A binder at this site on Magnetobacterium guanylate kinase has to cover exposed hydrophobic side chains while accommodating the arginines, lysines and polar loops around them. The binder here is a nanobody of 114 residues. All structures and binding effects described are computed, and none has been measured in the laboratory.

Target sequence: MRLHRGQLYIISAPSGTGKTTLSRRLLKGLPNIRESVSYTTRLPRAGETDKVDYIFVSVETFTEMLKNNAFIEYAQVHGNLYGTALATLQEVLSEGNDVLLDIDTQGARQIRNKHIKATSVFIIPPSIDALYQRLRKRNTESNEVIHRRVEKARDEVREGMLYDYIIVNDNLEQALMELSSIIMANRVRSNCIDRDWIEKTFNI

Starting nanobody: QVQLVESGGGLVQAEGSLRLSCLVSGDILPGYFLGWYRQAPGKQREFVARIDYLGDTKYADSVRGRFTISKDNSKKTLYLQMGSLQPEDTAVYYCRLISDGEYWGQGTQVTVSS

The predicted pose of the binder on its target:
Amino acid sequence: MRLHRGQLYIISAPSGTGKTTLSRRLLKGLPNIRESVSYTTRLPRAGETDKVDYIFVSVETFTEMLKNNAFIEYAQVHGNLYGTALATLQEVLSEGNDVLLDIDTQGARQIRNKHIKATSVFIIPPSIDALYQRLRKRNTESNEVIHRRVEKARDEVREGMLYDYIIVNDNLEQALMELSSIIMANRVRSNCIDRDWIEKTFNI
Amino acid sequence: QVQLVESGGGLVQAEGSLRLSCLVSGDILPGYFLGWYRQAPGKQREFVARIDYLGDTKYADSVRGRFTISKDNSKKTLYLQMGSLQPEDTAVYYCRLISDGEYWGQGTQVTVSS
């Protein structure tokens, strides 16, 4: 049996790119990778479970964690705080699992600026028109709001040029294969193999 | 508690060499970052070099080829071998660990005279 060490993966995409479906399919189909459970100050919604969907904490607890540099990244979204704790990541990695961080470009930038070893993957739609059509199909927002979302997506794509990998999600199965391949290739890098095991097994 | 203590700083002439050490009290856990930052007077603290739990190294462009990062797990010590030093390398050098939290040392002064 090959031994590997858990690694950190960052996945980002503009809204409407299908990242959530892609991530769910990846996590269901690929063993030994887990999604990181984020902290939030938002109250639980019906059906959500503490420490499963989110780690729900008070603003006071979140702020204390911030002061103690406990987060690898954090953001404020619609008046609520969200963050990825270093201890949570360490727990998953120490179990020998890879960890998937599903975060926006601002969270990814925070991690990149820490110079941490992480593999980053940006998912893009096949065109701006495809993104626009996807947002229009939701049929819940004004043209002005959709335009703002498309402009935000352009900014995110510019940031996505800094990622280690870019996957075009035109065909879901192809994108899933590409994402899975990145993770599988990294698992077999020579520096990810337990050298003590090799040395003992082959008497070297 | 994890503590980081730097040593090895000092005054050196341009083109000289220094080796910095950082003693880590506690276990050197699998960490995403064990490495060095520096801060020159009036400037922001900047990344210098790191080594991770897999042994992968990363260097700032300004020091690549001149500096070498290494660690000795048995001594719980991180090293930065600095060669071909220039006046622009003058700064307080900080050891940093990112693992289950973020930890900083107190810093050691490096001064490179022209």
């Amino acid at each position: 049996m090959r031994l590997h060490r858990g690694q950190l993966y960052i996945i980002s995409a503009p809204s409407g790119t299908g990242k959530t479906t892609l991530s769910r399919r990846l996590l269901k189909g690929l063993p030994n990778i887990r999604e990181s459970v984020s902290y939030t100050t938002r109250l639980p919604r019906a059906g959500e479970t503490d420490k499963v969907d989110y780690i729900f904490v008070s603003v006071e607890t979140f702020t204390e964690m911030l002061k103690n540099n406990a987060f690898i990244e954090y953001a404020q979204v619609h008046g609520n705080l969200y963050g990825t704790a270093l201890a949570t990541l360490q727990e998953v990695l120490s179990e020998g699992n890879d960890v998937l961080l599903d975060i926006d470009t601002q969270g990814a930038r925070q991690i990149r600026n820490k110079h941490i070893k992480a593999t980053s993957v940006f998912i893009i739609p096949p065109s701006i028109d495809a993104l626009y059509q996807r947002l229009r199909k939701r049929n819940t927002e004004s043209n002005e709001v959709i335009h703002r979302r498309v402009e935000k997506a352009r900014d995110e794509v510019r940031e996505g040029m800094l990622y280690d990998y870019i996957i075009v999600n035109d065909n879901l199965e192809q994108a899933l294969m590409e994402l899975s391949s990145i993770i599988m290739a990294n698992r077999v890098r020579s520096n990810c193999i337990d050298r003590d095991w090799i040395e003992k097994t082959f008497n070297i | 508690q994890v503590q980081l203590v730097e040593s090895g700083g000092g005054l050196v002439q341009a083109e000289g060499s220094l080796r910095l050490s950082c003693l880590v009290s506690g276990d050197i856990l699998p960490g995403y970052f064990l490495g060095w930052y520096r801060q020159a007077p009036g400037k922001q603290r900047e990344f210098v070099a790191r080594i991770d739990y897999l042994g992968d190294t990363k260097y700032a462009d300004s020091v690549r080829g001149r500096f070498t990062i290494s660690k000795d797990n048995s001594k719980k010590t991180l090293y930065l071998q600095m060669g071909s030093l220039q006046p622009e390398d003058t700064a307080v050098y900080y050891c940093r660990l990112i693992s289950d939290g973020e930890y900083w040392g107190q810093g050691t002064q490096v001064t490179v005279s022209s």

Numbering is sequential along each chain, with no antibody scheme applied. At the start, the nanobody's CDR1 lies against target L93, H115 and I116. CDR2 meets R5, G6, Q7, H115, K117 and the stretch from R189 to C192, while CDR3 reaches N69, L86, K114 and I116. Each variant is compared with the working design, the best so far. Swaps always refer to the nanobody.

L54T+R96T+G101A scores far below the starting design. No reliable pose emerges, so the new contacts are unknown. In CDR2, L54 originally rests against target R5, Q7, K117 and C192, and threonine may cover these poorly, but the two CDR3 swaps could also be responsible.

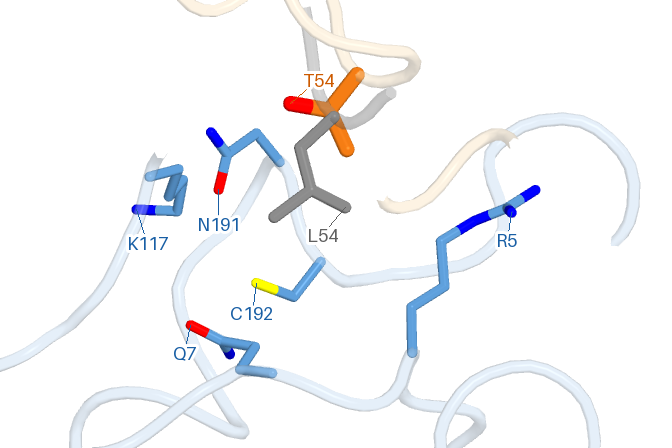
L54T overlaid on the earlier pose near target R5, Q7, K117 and C192, with the old side chain gray, the new one orange and target residues blue. Dashes in these pictures mark polar contacts in a single prediction; the text goes by what most predictions agree on, which may be fewer bonds.

With P30L+D52S+Y53F, predicted affinity is much lower and the placement is again uncertain. The swaps alter a proline near target Q90, remove an acid beside K117 and take the hydroxyl from Y53, which hydrogen-bonds to the G6 backbone. Their effects cannot be separated.

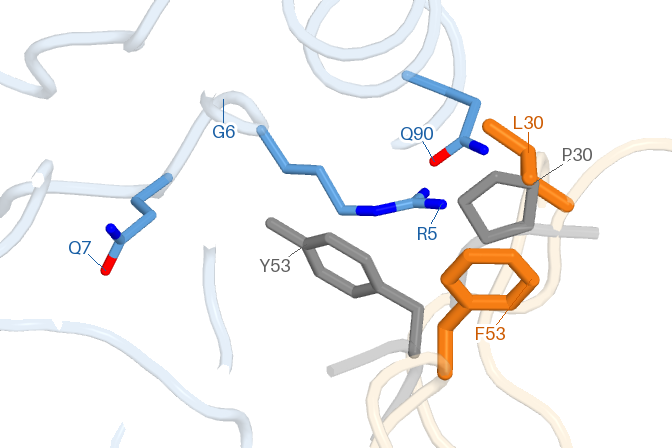
Y53F and P30L overlaid on the earlier pose near target R5, G6 and Q90.

L54Q improves the modelled interface and becomes the working design. Glutamine trades leucine's packing for a hydrogen bond to target K117. A polar group plausibly suits this lysine, enough to offset the loss of the salt bridge from nanobody D56 to target R189.

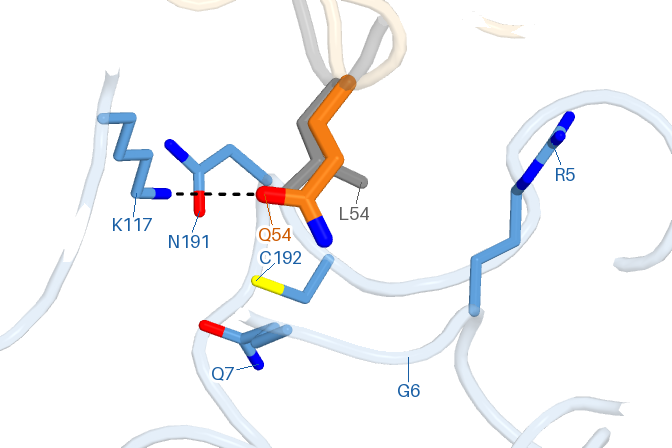
L54Q beside target R5, Q7, K117 and C192.

Predicted binding is sharply reduced by P30H+Y53L+D56G, which cannot be placed with confidence. In the working design, P30 touches target R5 and Q90, Y53 bonds to the G6 backbone, and D56 pairs with K117 and bonds to N191. Several anchors are thus disturbed together.

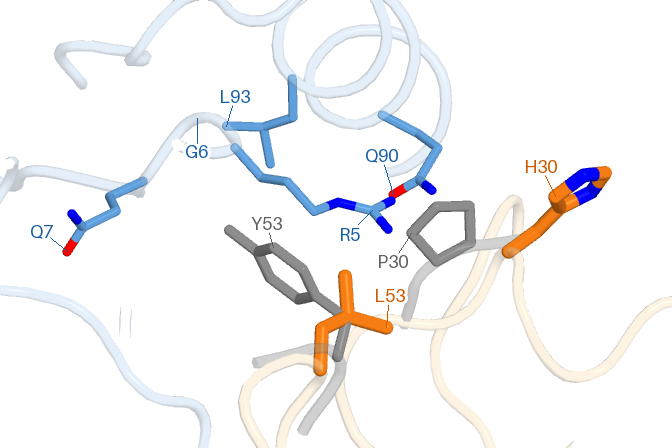
Y53L and P30H overlaid on the earlier pose near target R5, G6 and Q90.

F33M alone scores far below the working design and leaves the pose unresolved. The CDR1 phenylalanine lies against target H115. Methionine is also hydrophobic, so the result suggests that the ring's flat, rigid shape matters.

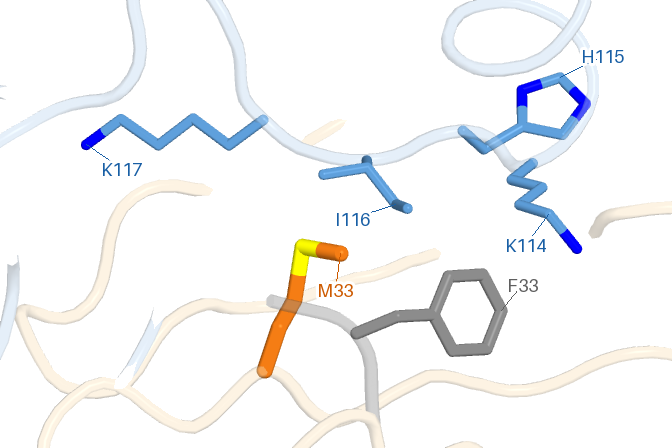
F33M near target K114, H115 and I116.

The modelled interface deteriorates badly with Y32R+R50G+G101T, and no dependable pose remains. Y32 covers target L86, L93 and I116 and hydrogen-bonds to Q90, while R50 bonds to the H115 backbone. Putting charge on that hydrophobic patch or deleting the arginine side chain could each be costly.

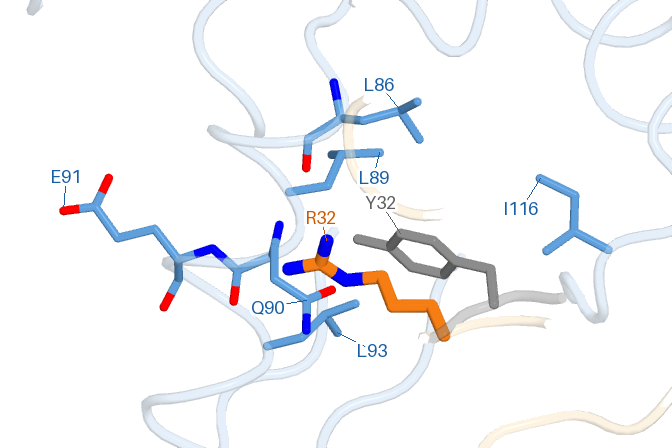
Y32R overlaid on the earlier pose near target L86, Q90, L93 and I116.

S99T+D100V makes predicted affinity much lower. In CDR3, T99 only grazes the target, as serine does, while V100 gains packing against target A87 and Q90. The contacts do not explain the drop, and extra packing evidently guarantees nothing.

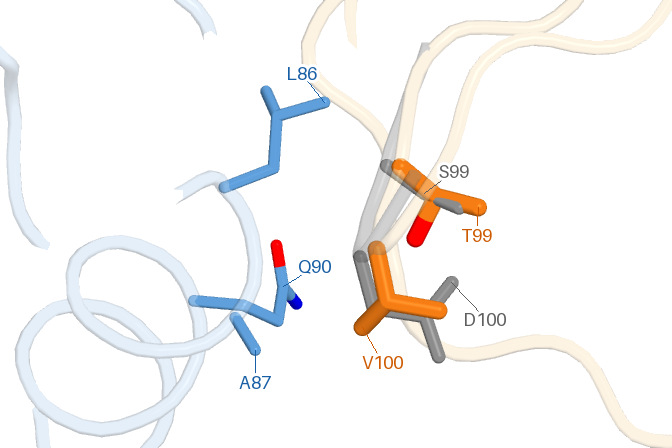
D100V and S99T beside target L86, A87 and Q90.

G101L by itself greatly reduces predicted binding, with no trustworthy placement. The glycine only brushes target N69 and L86, so leucine may crowd them, or CDR3 may need a backbone shape that glycine permits. Either could also contribute to the earlier results involving G101A and G101T.

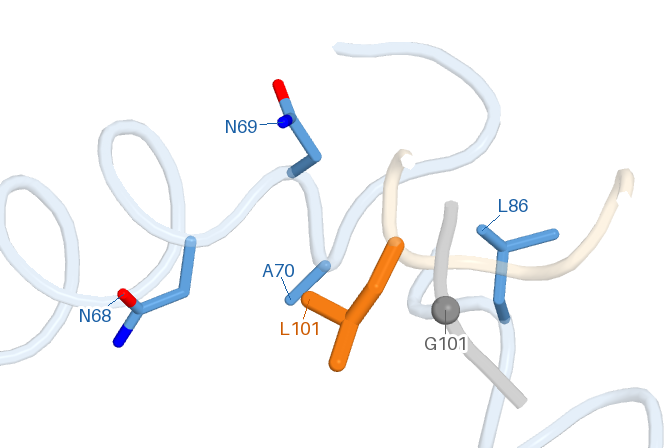
G101L overlaid on the earlier pose near target N69 and L86.

Q54R+R96N scores above the working design and replaces it. R54 hydrogen-bonds to the backbone of target K117. N96 makes no steady contact, but it removes a positive charge from beside target K114, probably easing repulsion. CDR1 contacts also shift, with the G31 backbone bonding to target Q90 and F33 reaching L8. Neither swap can take the credit alone.

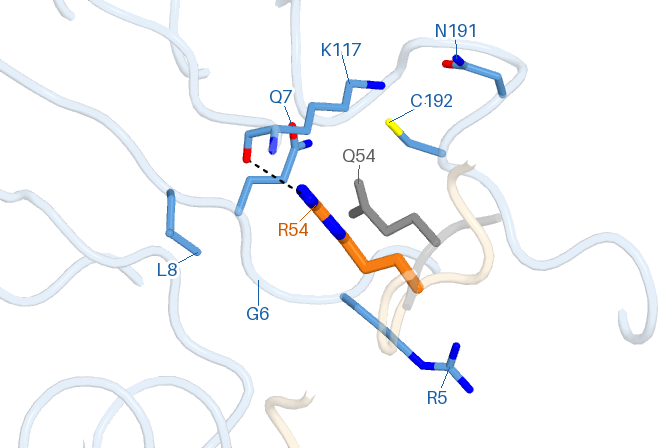
Q54R beside target R5, Q7 and K117.

For F33V+D100M, predicted affinity is far lower and the pose is undetermined. F33 now packs against target L8 and I116, while D100 hardly reaches L86. Losing the ring is a likely cause, given F33M, although M100 may contribute.

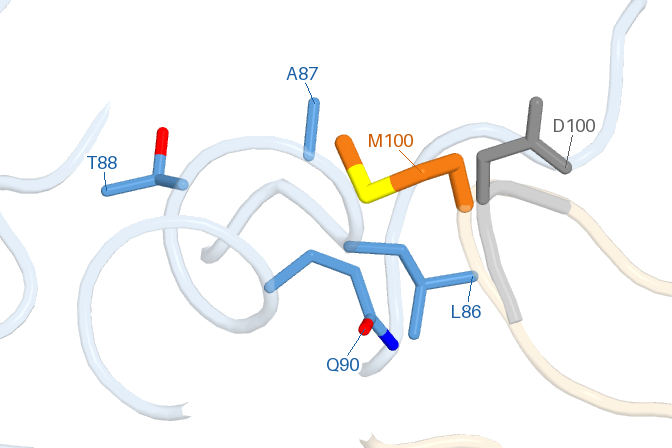
D100M overlaid on the earlier pose near target L86, A87 and Q90.

L34M reduces predicted binding. Neither side chain touches the target steadily, yet the bonds from G31 to target Q90 and from R54 to the K117 backbone disappear. Position 34 may help set the shape of the binding loops.

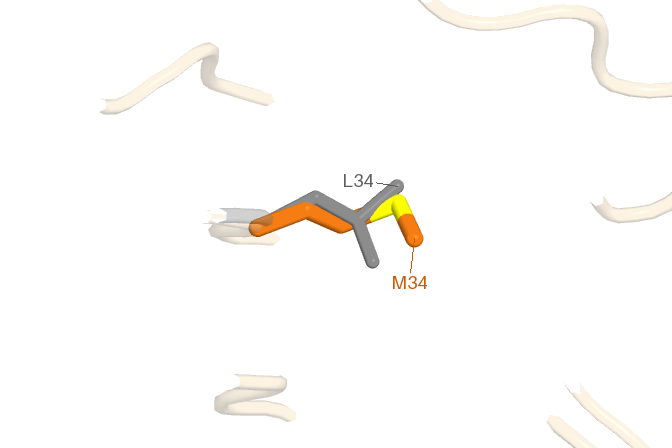
L34M, with no target residue close enough to be drawn.

P30E+G31A+R54L scores below the working design. E30 hydrogen-bonds to target Q90, L54 packs against Q7 and C192, and D56 regains its salt bridge to R189. Against those gains, A31 lacks glycine's backbone bond to Q90, and F33 loses contact with L8.

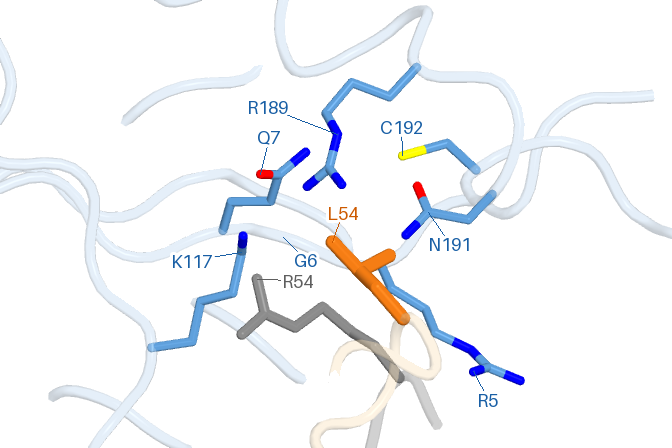
R54L beside target Q7, R189, N191 and C192.

With P30E alone, the modelled interface deteriorates. Proline's contact with target S94 goes, glutamate finds no steady partner, and R50 loses its bond to the H115 backbone. In this setting, the acid seems to offer nothing in return.

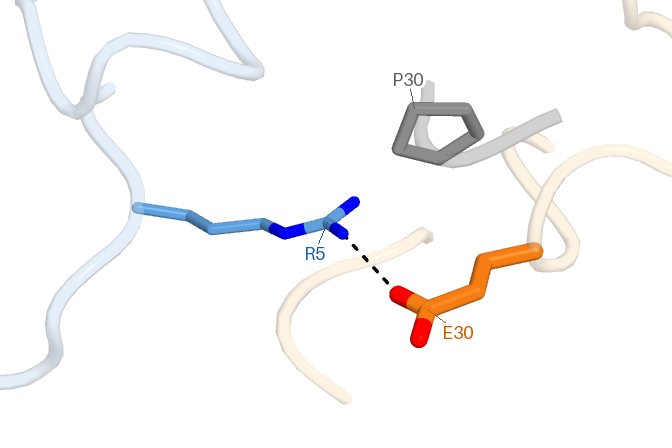
P30E near target R5, with the old binder overlaid on the new pose.

D56S leaves predicted binding essentially unchanged and is not kept. Serine gives up the salt bridge to target K117 and scarcely touches it, suggesting that this pairing contributes little in the current design.

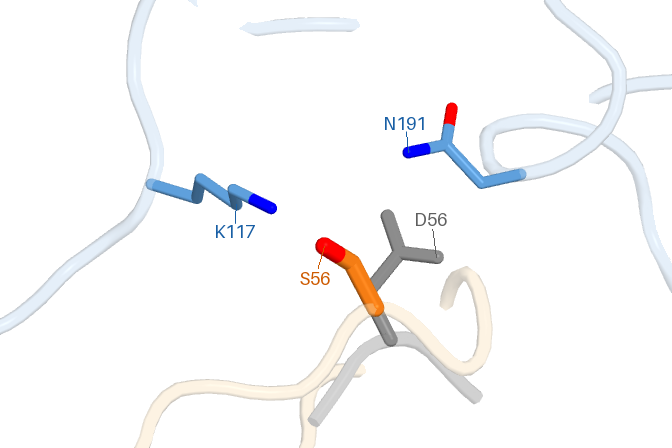
D56S beside target K117 and N191.

Predicted affinity is much higher with P30E+R54L+K58T, which becomes the working design. E30 now forms a salt bridge with target R5. L54 packs against R5, Q7 and C192, its backbone bonds to N191, and D56 pairs with R189 again. T58 largely withdraws from H115, and losing two basic side chains may suit this positively charged surface. The variant differs from P30E+G31A+R54L only in keeping G31 and adding K58T, so one or both of those differences matter.

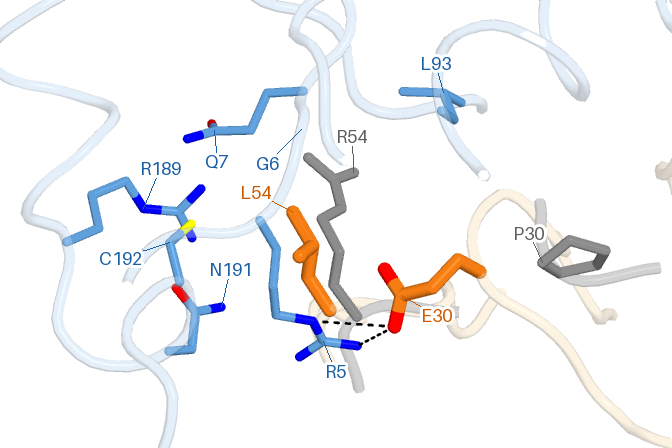
R54L and P30E beside target R5, Q7, R189 and C192.

G31A+E102M scores far below the working design. Alanine again loses the backbone bond to target Q90. M102 packs against N69 and L86 but cannot replace glutamate's salt bridge with K114. Either lost polar contact could account for the decline.

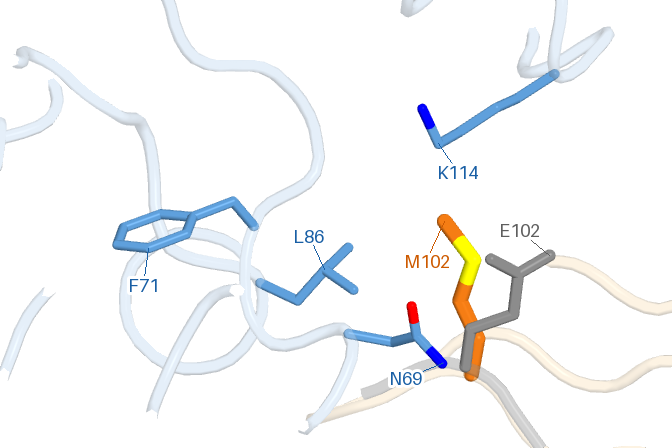
E102M beside target N69, L86 and K114.

Predicted binding is reduced with E30F+L54R+D100N. F30 finds no steady contact in place of the salt bridge to target R5. R54 bonds to Q7 and the K117 backbone, and the N100 backbone bonds to Q90, but D56 loses both R189 and N191. The new hydrogen bonds apparently fail to repay the lost salt bridges.

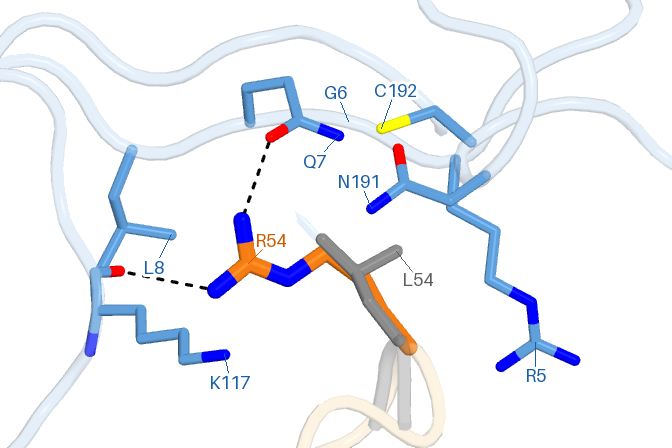
L54R beside target R5, Q7, K117 and N191.

D56N gives lower predicted affinity. Asparagine keeps the packing against target K117 and the hydrogen bond to N191 but loses the salt bridge to R189. Together with D56S, this suggests that the charge matters when it engages R189, as it does with leucine at position 54.

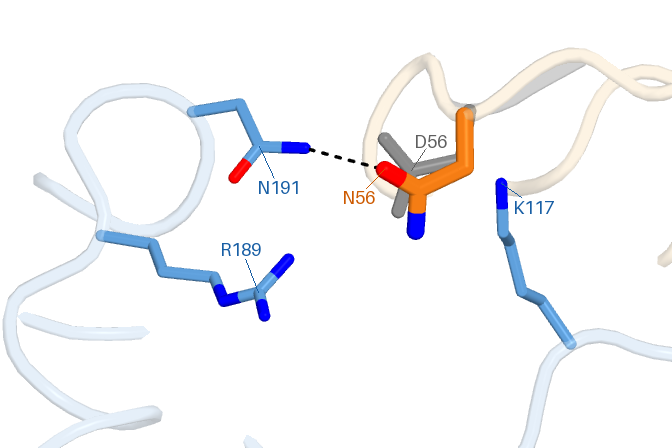
D56N beside target K117, R189 and N191.

The best design overall comes from P30E+R54L+K58T. It differs from the start by P30E+K58T+R96N, with position 54 back at leucine. Its modelled interface is confident, and it scores far above the starting nanobody.

Final nanobody: QVQLVESGGGLVQAEGSLRLSCLVSGDILEGYFLGWYRQAPGKQREFVARIDYLGDTTYADSVRGRFTISKDNSKKTLYLQMGSLQPEDTAVYYCNLISDGEYWGQGTQVTVSS

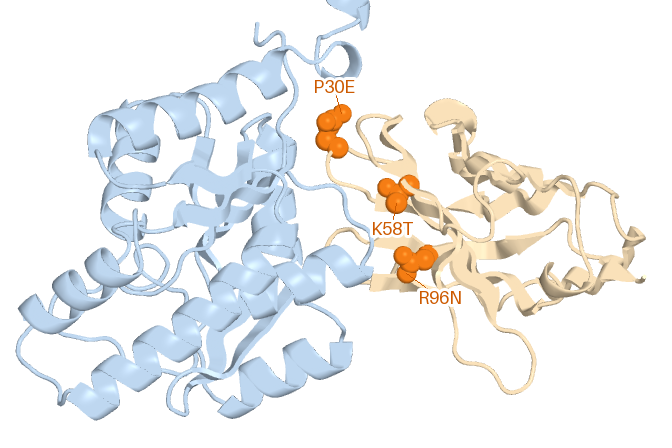
The final complex, with the target pale blue, the binder pale orange and side chains that differ from the start as orange spheres.

The predictions favor acids placed where they can pair with this target's basic residues: E30 with R5, D56 with R189 and E102 with K114. The support is most direct for D56, and E30 appears useful only in the right surroundings. Neutral residues at 58 and 96 accompany gains, though neither is tested alone. Position 54 accepts polar side chains, but leucine against target R5, Q7 and C192 features in the best combination.

The modelled interface also rests on an aromatic F33 against target I116, with I98 covering L86, K114 and I116. Y32 sits against Q90, while R50 and Y53 bond to target backbone, and these three are changed only in combinations, all unfavorable. The predictions favor keeping L34, along with the glycines at 101 and, less certainly, 31. They weigh against replacing the ring at 33, adding hydrophobic bulk at the CDR3 tip, or trading the final design's salt bridges for neutral contacts.